# Nanobody changes at the surface of a bacterial S-adenosylmethionine decarboxylase

Target, a bacterial S-adenosylmethionine decarboxylase: MVEAHGCAAASLADLARLEALFARLIEEMRLCAIAPVQWHQFPVTGGVTGLALLAESHLACHTFPEFGTLCLNLFCCRPRPVWDFETALRWGFGARRVSIRTVERPYA

Starting nanobody (VHH), the binder: EVQLQASGGGLVQAGGSLRLSCAASRSIFFFYILGWYRQAPGKQRELVASIDGMDSTKYPDSVKGRFAISRDNAENTVYLQMNSLKPEDTAVYYCNTTSVRGEEFWGQGTQVTVSS

The two are predicted to dock like this:
Amino acid sequence: MVEAHGCAAASLADLARLEALFARLIEEMRLCAIAPVQWHQFPVTGGVTGLALLAESHLACHTFPEFGTLCLNLFCCRPRPVWDFETALRWGFGARRVSIRTVERPYA
Amino acid sequence: EVQLQASGGGLVQAGGSLRLSCAASRSIFFFYILGWYRQAPGKQRELVASIDGMDSTKYPDSVKGRFAISRDNAENTVYLQMNSLKPEDTAVYYCNTTSVRGEEFWGQGTQVTVSS
């Protein structure tokens, strides 16, 4: 689970920027999208929600320009390369604080 | 891998202007630091402009007010507008990108020569 706070509101309403985030995550964490990413932008707030169906799981995000918050969830069935979410969200969205929480899910 | 192609250098008289272009092989602009550097013969390579994903720019005092970095995300291109050029601006100019992972990618240089 990744949450970014203090983000610039305009960046959180920028669909192209969120598309670029997903493209970087999918490539650098060696994920495999099996369909085009589904996006919807909300007319009142400008917030963006996105859902990528992956070969083994999914990647989702939701932005709240009114609160300066980005929420992102990556569900993985196996270990993936570490990704520097804090640096990326600071550089791409102006995040002032990034929280990362990993939940292990052993199947046996 | 990112491939960068710099162009737009040449010979110009002092007080003149040039615009350098750097085309990237793929979209990189929101999650990279983009930069222009220069190296004169016998000197170390130095930063002359940078821009981040939030459009925050930095310039050394030697070029501040004369040079402007910009980018066109739709064309995957970064620019350096150089105004009020001086003979001491003569150098090979390079563009680069730095990823959030610290990976650096460099373009080939383009020569800028400013005559008095």

Both chains are numbered sequentially, so nanobody positions do not follow an antibody numbering scheme. All structures and statements about binding here come from computation, and none from experiment.

The site spans two helical stretches of the target. One presents the small A20 and nonpolar L21 among the charged R17, R24, E27 and E28. The other presents T87, A88, W91, G92 and F93 and leads into a loop at G94.

In the starting nanobody, F30 of CDR1 lies against target R17 and A20, while F31 reaches across both stretches. Nanobody R26 forms a salt bridge with target E27 but sits near the like-charged R24. Nanobody I33 and V100 meet target W91. In CDR2, the G53 backbone hydrogen-bonds to target R17, and M54 rests against target S11, F93 and G94.

## The loops around target W91

The mutant S99N, in CDR3, has higher predicted affinity than the starting design. Serine and asparagine alike only graze target W91, but nearby nanobody R101 gains a salt bridge with target E28. The benefit may therefore be indirect, through the way the loop sits. This mutant becomes the best design so far.

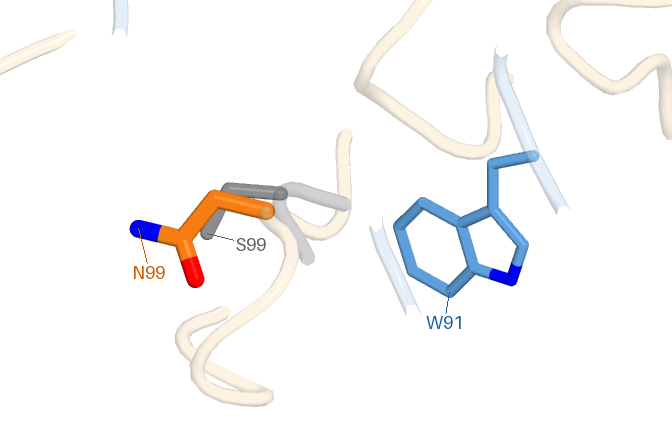
Nanobody S99N near target W91, with the old side chain in gray, the new one in orange and target residues in blue. Throughout, dashed lines are the polar contacts of just the one model drawn; the text counts only contacts that most of the models share.

Combining D52N, M54Q and the reversion N99S lowers predicted affinity. Nanobody position 52 has no lasting contact in either form. Q54 hydrogen-bonds to target S11 and the G92 backbone, but lacks the backbone hydrogen bond that M54 makes with target W91. The salt bridge from nanobody R101 to target E28 also disappears. Undoing S99N plausibly contributes, although the changes cannot be separated, and none is kept.

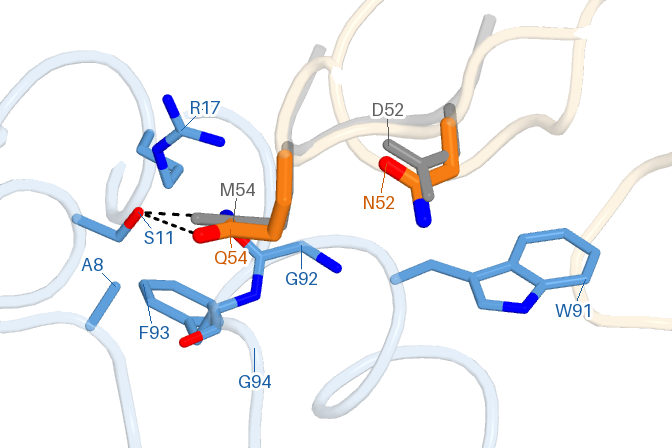
Nanobody M54Q and D52N with target S11, R17 and W91 to G94.

With I33L in CDR1, predicted affinity is higher. Both isomers lie against target W91, but leucine branches farther from the backbone and may fit the indole ring more comfortably. Neighbors adjust too: nanobody D52 now meets target W91, Y32 meets target R24, and V100 exchanges target T87 for D84. The R101 salt bridge is lost, so the improvement does not depend on it. L33 is carried forward.

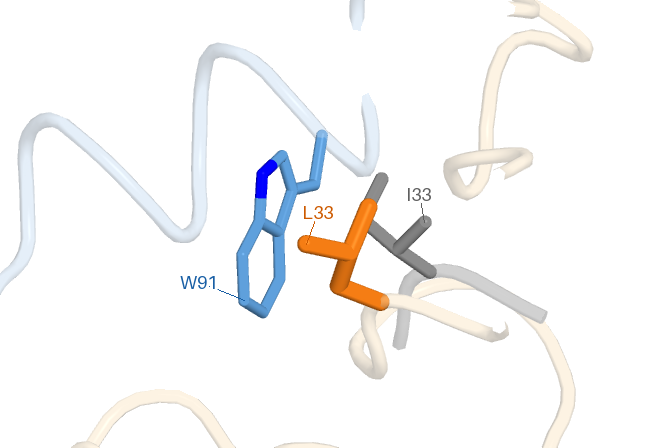
Nanobody I33L beside target W91.

## CDR1 and the helix bearing target R24

The mutant carrying I28V, F30Y and F31I also raises predicted affinity. V28 brushes target R24, where I28 had no stable contact. Y30 keeps the phenylalanine's contacts with target R17 and A20 and extends to A16. The smaller I31 gives up target G92 and F93 but retains A20, L21, R24 and A88. Meanwhile, nanobody Y32 gains a hydrogen bond to target E28, and V100 regains target T87. CDR1 seems to settle better along the helix, though no single change can be credited. All three enter the best design so far.

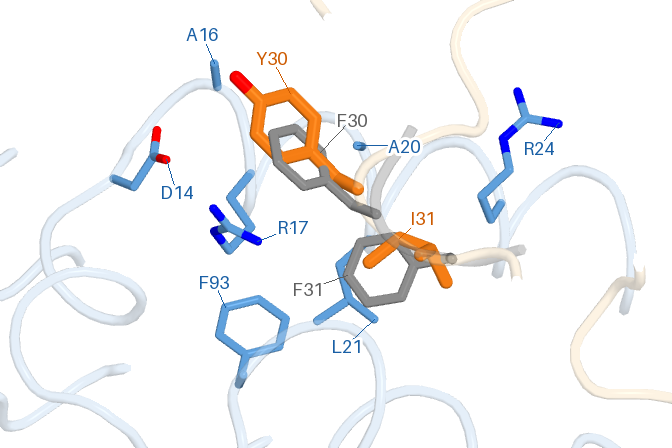
Nanobody F31I and F30Y with target A16, R17, A20, L21, R24 and F93.

Predicted affinity is much lower for Y30T. Threonine still reaches target R17 but loses A16 and A20, and nanobody I31 loses target A88. Small alanines leave a flat patch on a helix, which a broad ring can probably cover and a short, branched side chain cannot. Y30 stays.

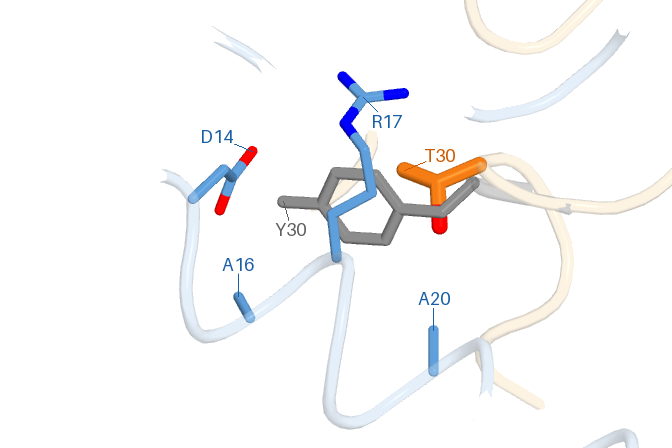
Nanobody Y30T with target D14, A16, R17 and A20.

N99W likewise gives much lower predicted affinity. In the best design so far, N99 sits against target E28, whereas tryptophan lies against target R24. Nanobody Y32 loses its hold on E28 and hydrogen-bonds to R24 instead, and V100 loses target T87. The bulky indole appears to disturb its neighbors, so N99 is retained.

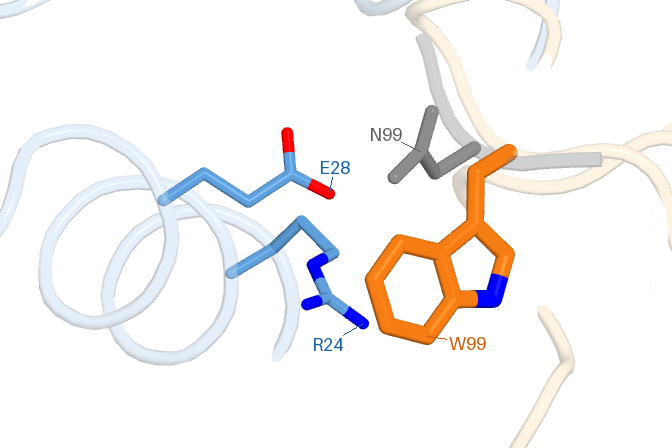
Nanobody N99W with target R24 and E28.

Together, Y32D, G53A and R101K lower predicted affinity sharply. D32 forms a salt bridge with target R24, but the tyrosine's ring contacts and hydrogen bond to target E28 are gone. A53 lacks the glycine's backbone hydrogen bonds to target R17 and W91, perhaps because even a methyl group prevents close approach. K101 only skims target E28, where R101 rested on W83. Nanobody I31 also comes away from target A20, L21 and A88. The new salt bridge evidently cannot offset these losses, and the mutant is dropped.

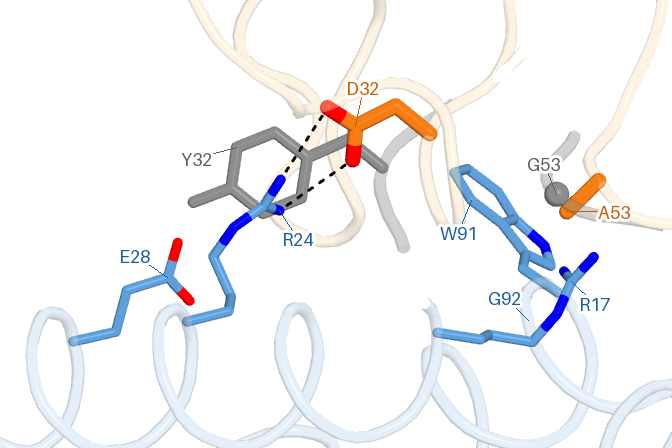
Nanobody Y32D and G53A with target R17, R24, E28, W91 and G92.

For Y32H, L33G and G53Y, predicted affinity is far lower. The complex cannot be modelled reliably, so the new contacts are unknown. The changes shorten the residue that reaches target E28, remove the leucine beside target W91, and add a large ring where the nanobody backbone meets the target. Any of these could be responsible, and none is adopted.

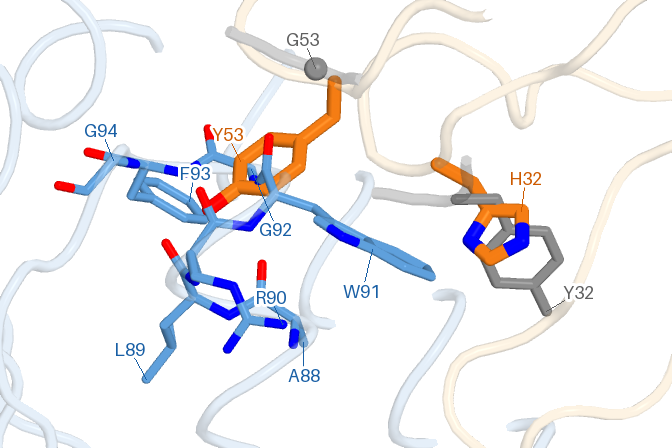
Nanobody G53Y and Y32H near target A88 to G94, with the mutant laid onto the earlier design's pose.

The combination R26I, S27Q and L33F also has much lower predicted affinity. Its placement on the target is uncertain. Isoleucine cannot keep the salt bridge from nanobody R26 to target E27, glutamine enlarges a residue that lightly touched target R24, and phenylalanine may be too bulky beside target W91. These remain possibilities only, and the best design so far stands.

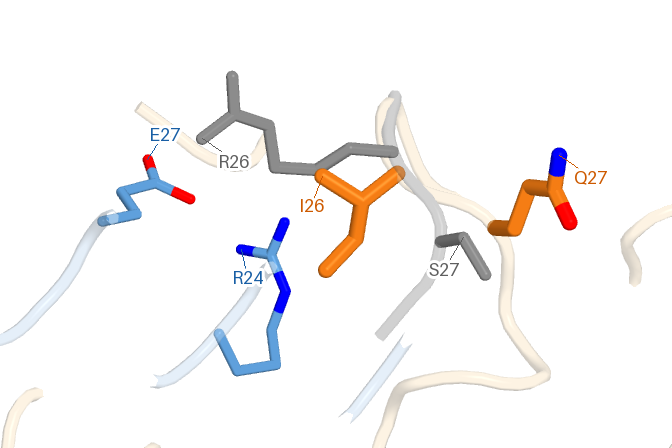
Nanobody R26I and S27Q near target R24 and E27, with the mutant laid onto the earlier design's pose.

## CDR2, CDR3 and their CDR1 neighbors

D52N alone makes predicted affinity much lower. Nanobody D52 lies against target W91, and the nearly same-sized asparagine yields no dependable binding geometry. The contacts do not explain this, as D52 has no salt bridge with the target, but its carboxylate might help shape CDR2. The earlier mutant containing D52N suffered less, in a background where position 52 was out of contact. D52 stays.

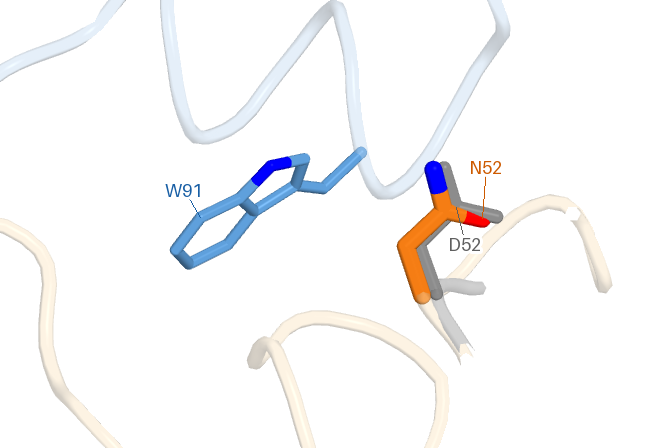
Nanobody D52N near target W91, with the mutant laid onto the earlier design's pose.

V100P leaves predicted affinity about the same. Proline loses the valine's contact with target W83 but keeps T87, A88 and W91. Either compact nonpolar side chain seems to suit this patch, and the loop tolerates proline's restricted backbone. The best design so far keeps V100.

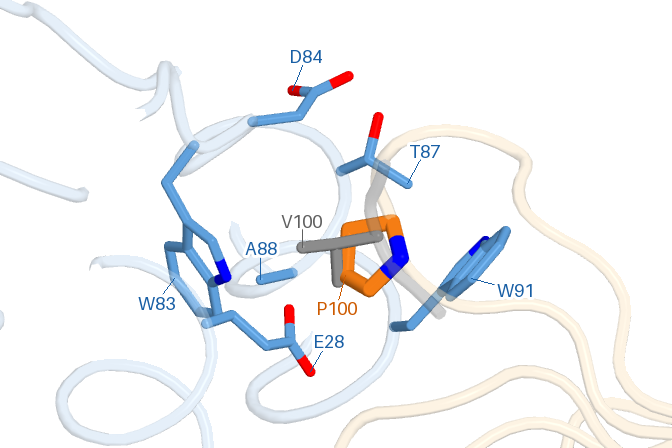
Nanobody V100P with target W83, D84, T87, A88 and W91.

A mutant with M54Q, N99D and V100I shows far lower predicted affinity. Q54 preserves the methionine's contacts and adds hydrogen bonds to target S11 and the G92 backbone, while I100 adds target D84. However, D99 leaves target E28 and only grazes W91, and nanobody R101 loses target W83. Repulsion between D99 and target E28 is a plausible cause, though it is not tested alone. Added contacts do not guarantee a better prediction, and these changes are discarded.

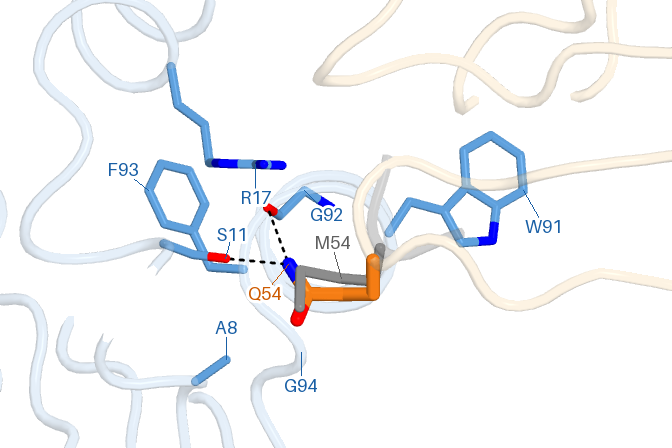
Nanobody M54Q with target S11, R17 and W91 to G94.

Y30H, I31F and L33Y together bring a large fall in predicted affinity. No trustworthy arrangement of the complex emerges. Histidine offers a smaller, more polar ring to target A16 and A20, and the other changes add bulk near target L21 and W91. F31 was accommodated in the starting design, so it is unlikely to be disruptive in every setting. The mutant is not kept.

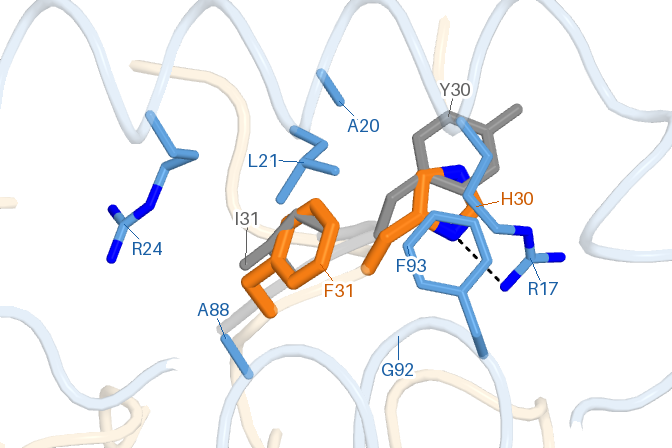
Nanobody I31F and Y30H with target R17, A20, L21, R24, A88 and F93.

Predicted affinity is again much lower with S27G, Y30R and Y32F. Without a reliable model of the complex, only chemistry offers clues. R30 would bring positive charge near target R17, F32 lacks the hydroxyl that can bond to target E28, and G27 may loosen CDR1. The best design so far is unchanged.

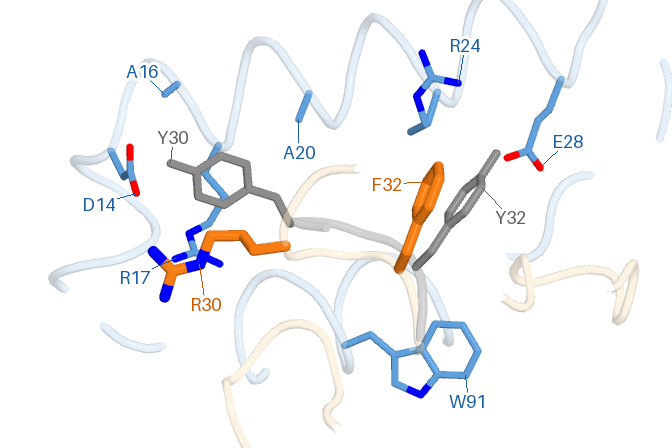
Nanobody Y30R and Y32F near target A16, R17, A20, R24 and E28, with the mutant laid onto the earlier design's pose.

The mutant M54V, V100P and E103R has higher predicted affinity. V54 keeps target F93 and G94, but loses G92 and the backbone hydrogen bond to W91. P100 again covers target T87, A88 and W91, and position 103 has no persistent contact before or after. In CDR1, S27 now lies against target A20 and R24 and hydrogen-bonds to R24. Nanobody R26 leaves both the like-charged target R24 and its partner E27, and I31 loses target A88. Since V100P alone was neutral, the gain probably involves M54V, E103R or the combination, perhaps through this shift in CDR1. All three changes are carried forward.

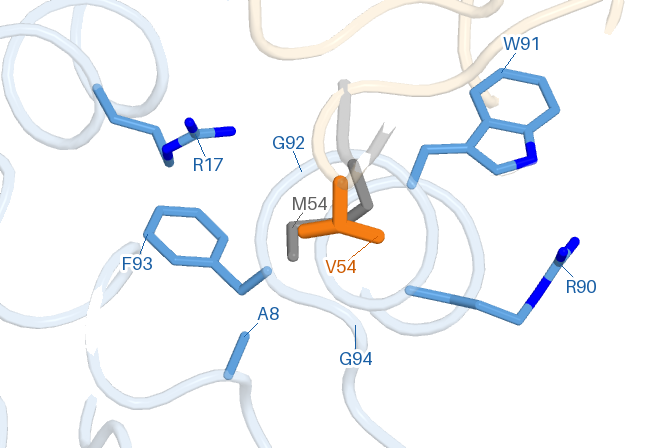
Nanobody M54V with target A8, R17 and R90 to G94.

L33N lowers predicted affinity. Asparagine still meets target W91, but a polar amide is probably a poorer partner for the indole than leucine. Nanobody S27 also loses target A20 and R24, as V28 meets R24 and R26 returns to the vicinity of R24 and E27. L33 is retained.

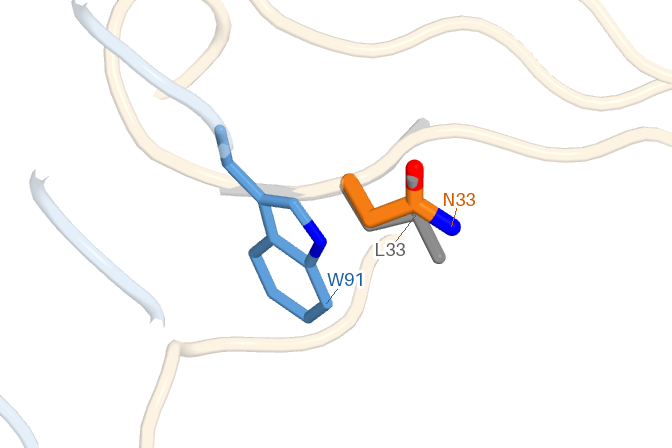
Nanobody L33N beside target W91.

With L33Y, T98G and R101H, predicted affinity is far lower. Y33 still contacts target W91, but G98 scarcely reaches the ring that T98 lay against. H101 keeps target W83 and adds E28 and a hydrogen bond to the V82 backbone. Nanobody I31 regains target A88, yet S27 again loses its contacts and R26 moves back. A poorer fit around W91 may outweigh the additions, and the mutant is set aside.

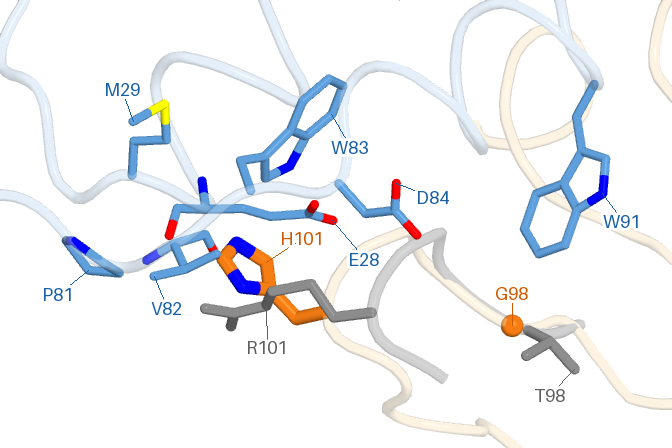
Nanobody R101H and T98G with target E28, V82, W83 and W91.

## The resulting interface

The best design overall carries I28V, F30Y, F31I, I33L, M54V, S99N, V100P and E103R. Its predicted affinity is far higher than that of the starting nanobody, and its interface is modelled with confidence.

Final nanobody: EVQLQASGGGLVQAGGSLRLSCAASRSVFYIYLLGWYRQAPGKQRELVASIDGVDSTKYPDSVKGRFAISRDNAENTVYLQMNSLKPEDTAVYYCNTTNPRGREFWGQGTQVTVSS

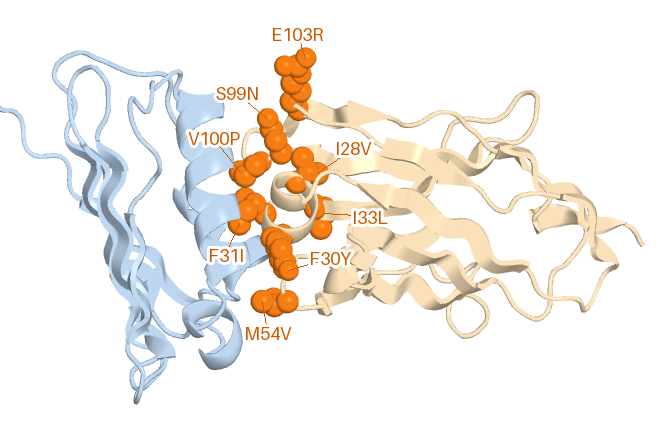
The whole final complex, with the target in pale blue, the nanobody in pale orange and side chains that differ from the start as orange spheres.

The predictions favor a close fit around target W91, supplied by nanobody L33, D52, T98 and P100 and the G53 backbone. Leucine is preferred to isoleucine or asparagine at 33, aspartate to asparagine at 52, and either valine or proline serves at 100. Nanobody V54 covers target F93 and G94, and R101 rests on target W83.

Along the other helix, the predictions favor a broad ring at nanobody position 30, over target A16, R17 and A20, and are compatible with nonpolar I31 against target A20, L21 and R24. Nanobody Y32 hydrogen-bonds to target R24 and E28, S27 bonds to R24, and the modest, neutral N99 sits beside E28.

The clearest things to avoid are a short side chain such as threonine at nanobody position 30, tryptophan at 99, and the changes D52N and L33N. Aromatic residues at 33, replacements of Y32 or G53, and aspartate at 99 also accompany much lower predicted affinity, but only alongside other changes, so those cautions are less certain.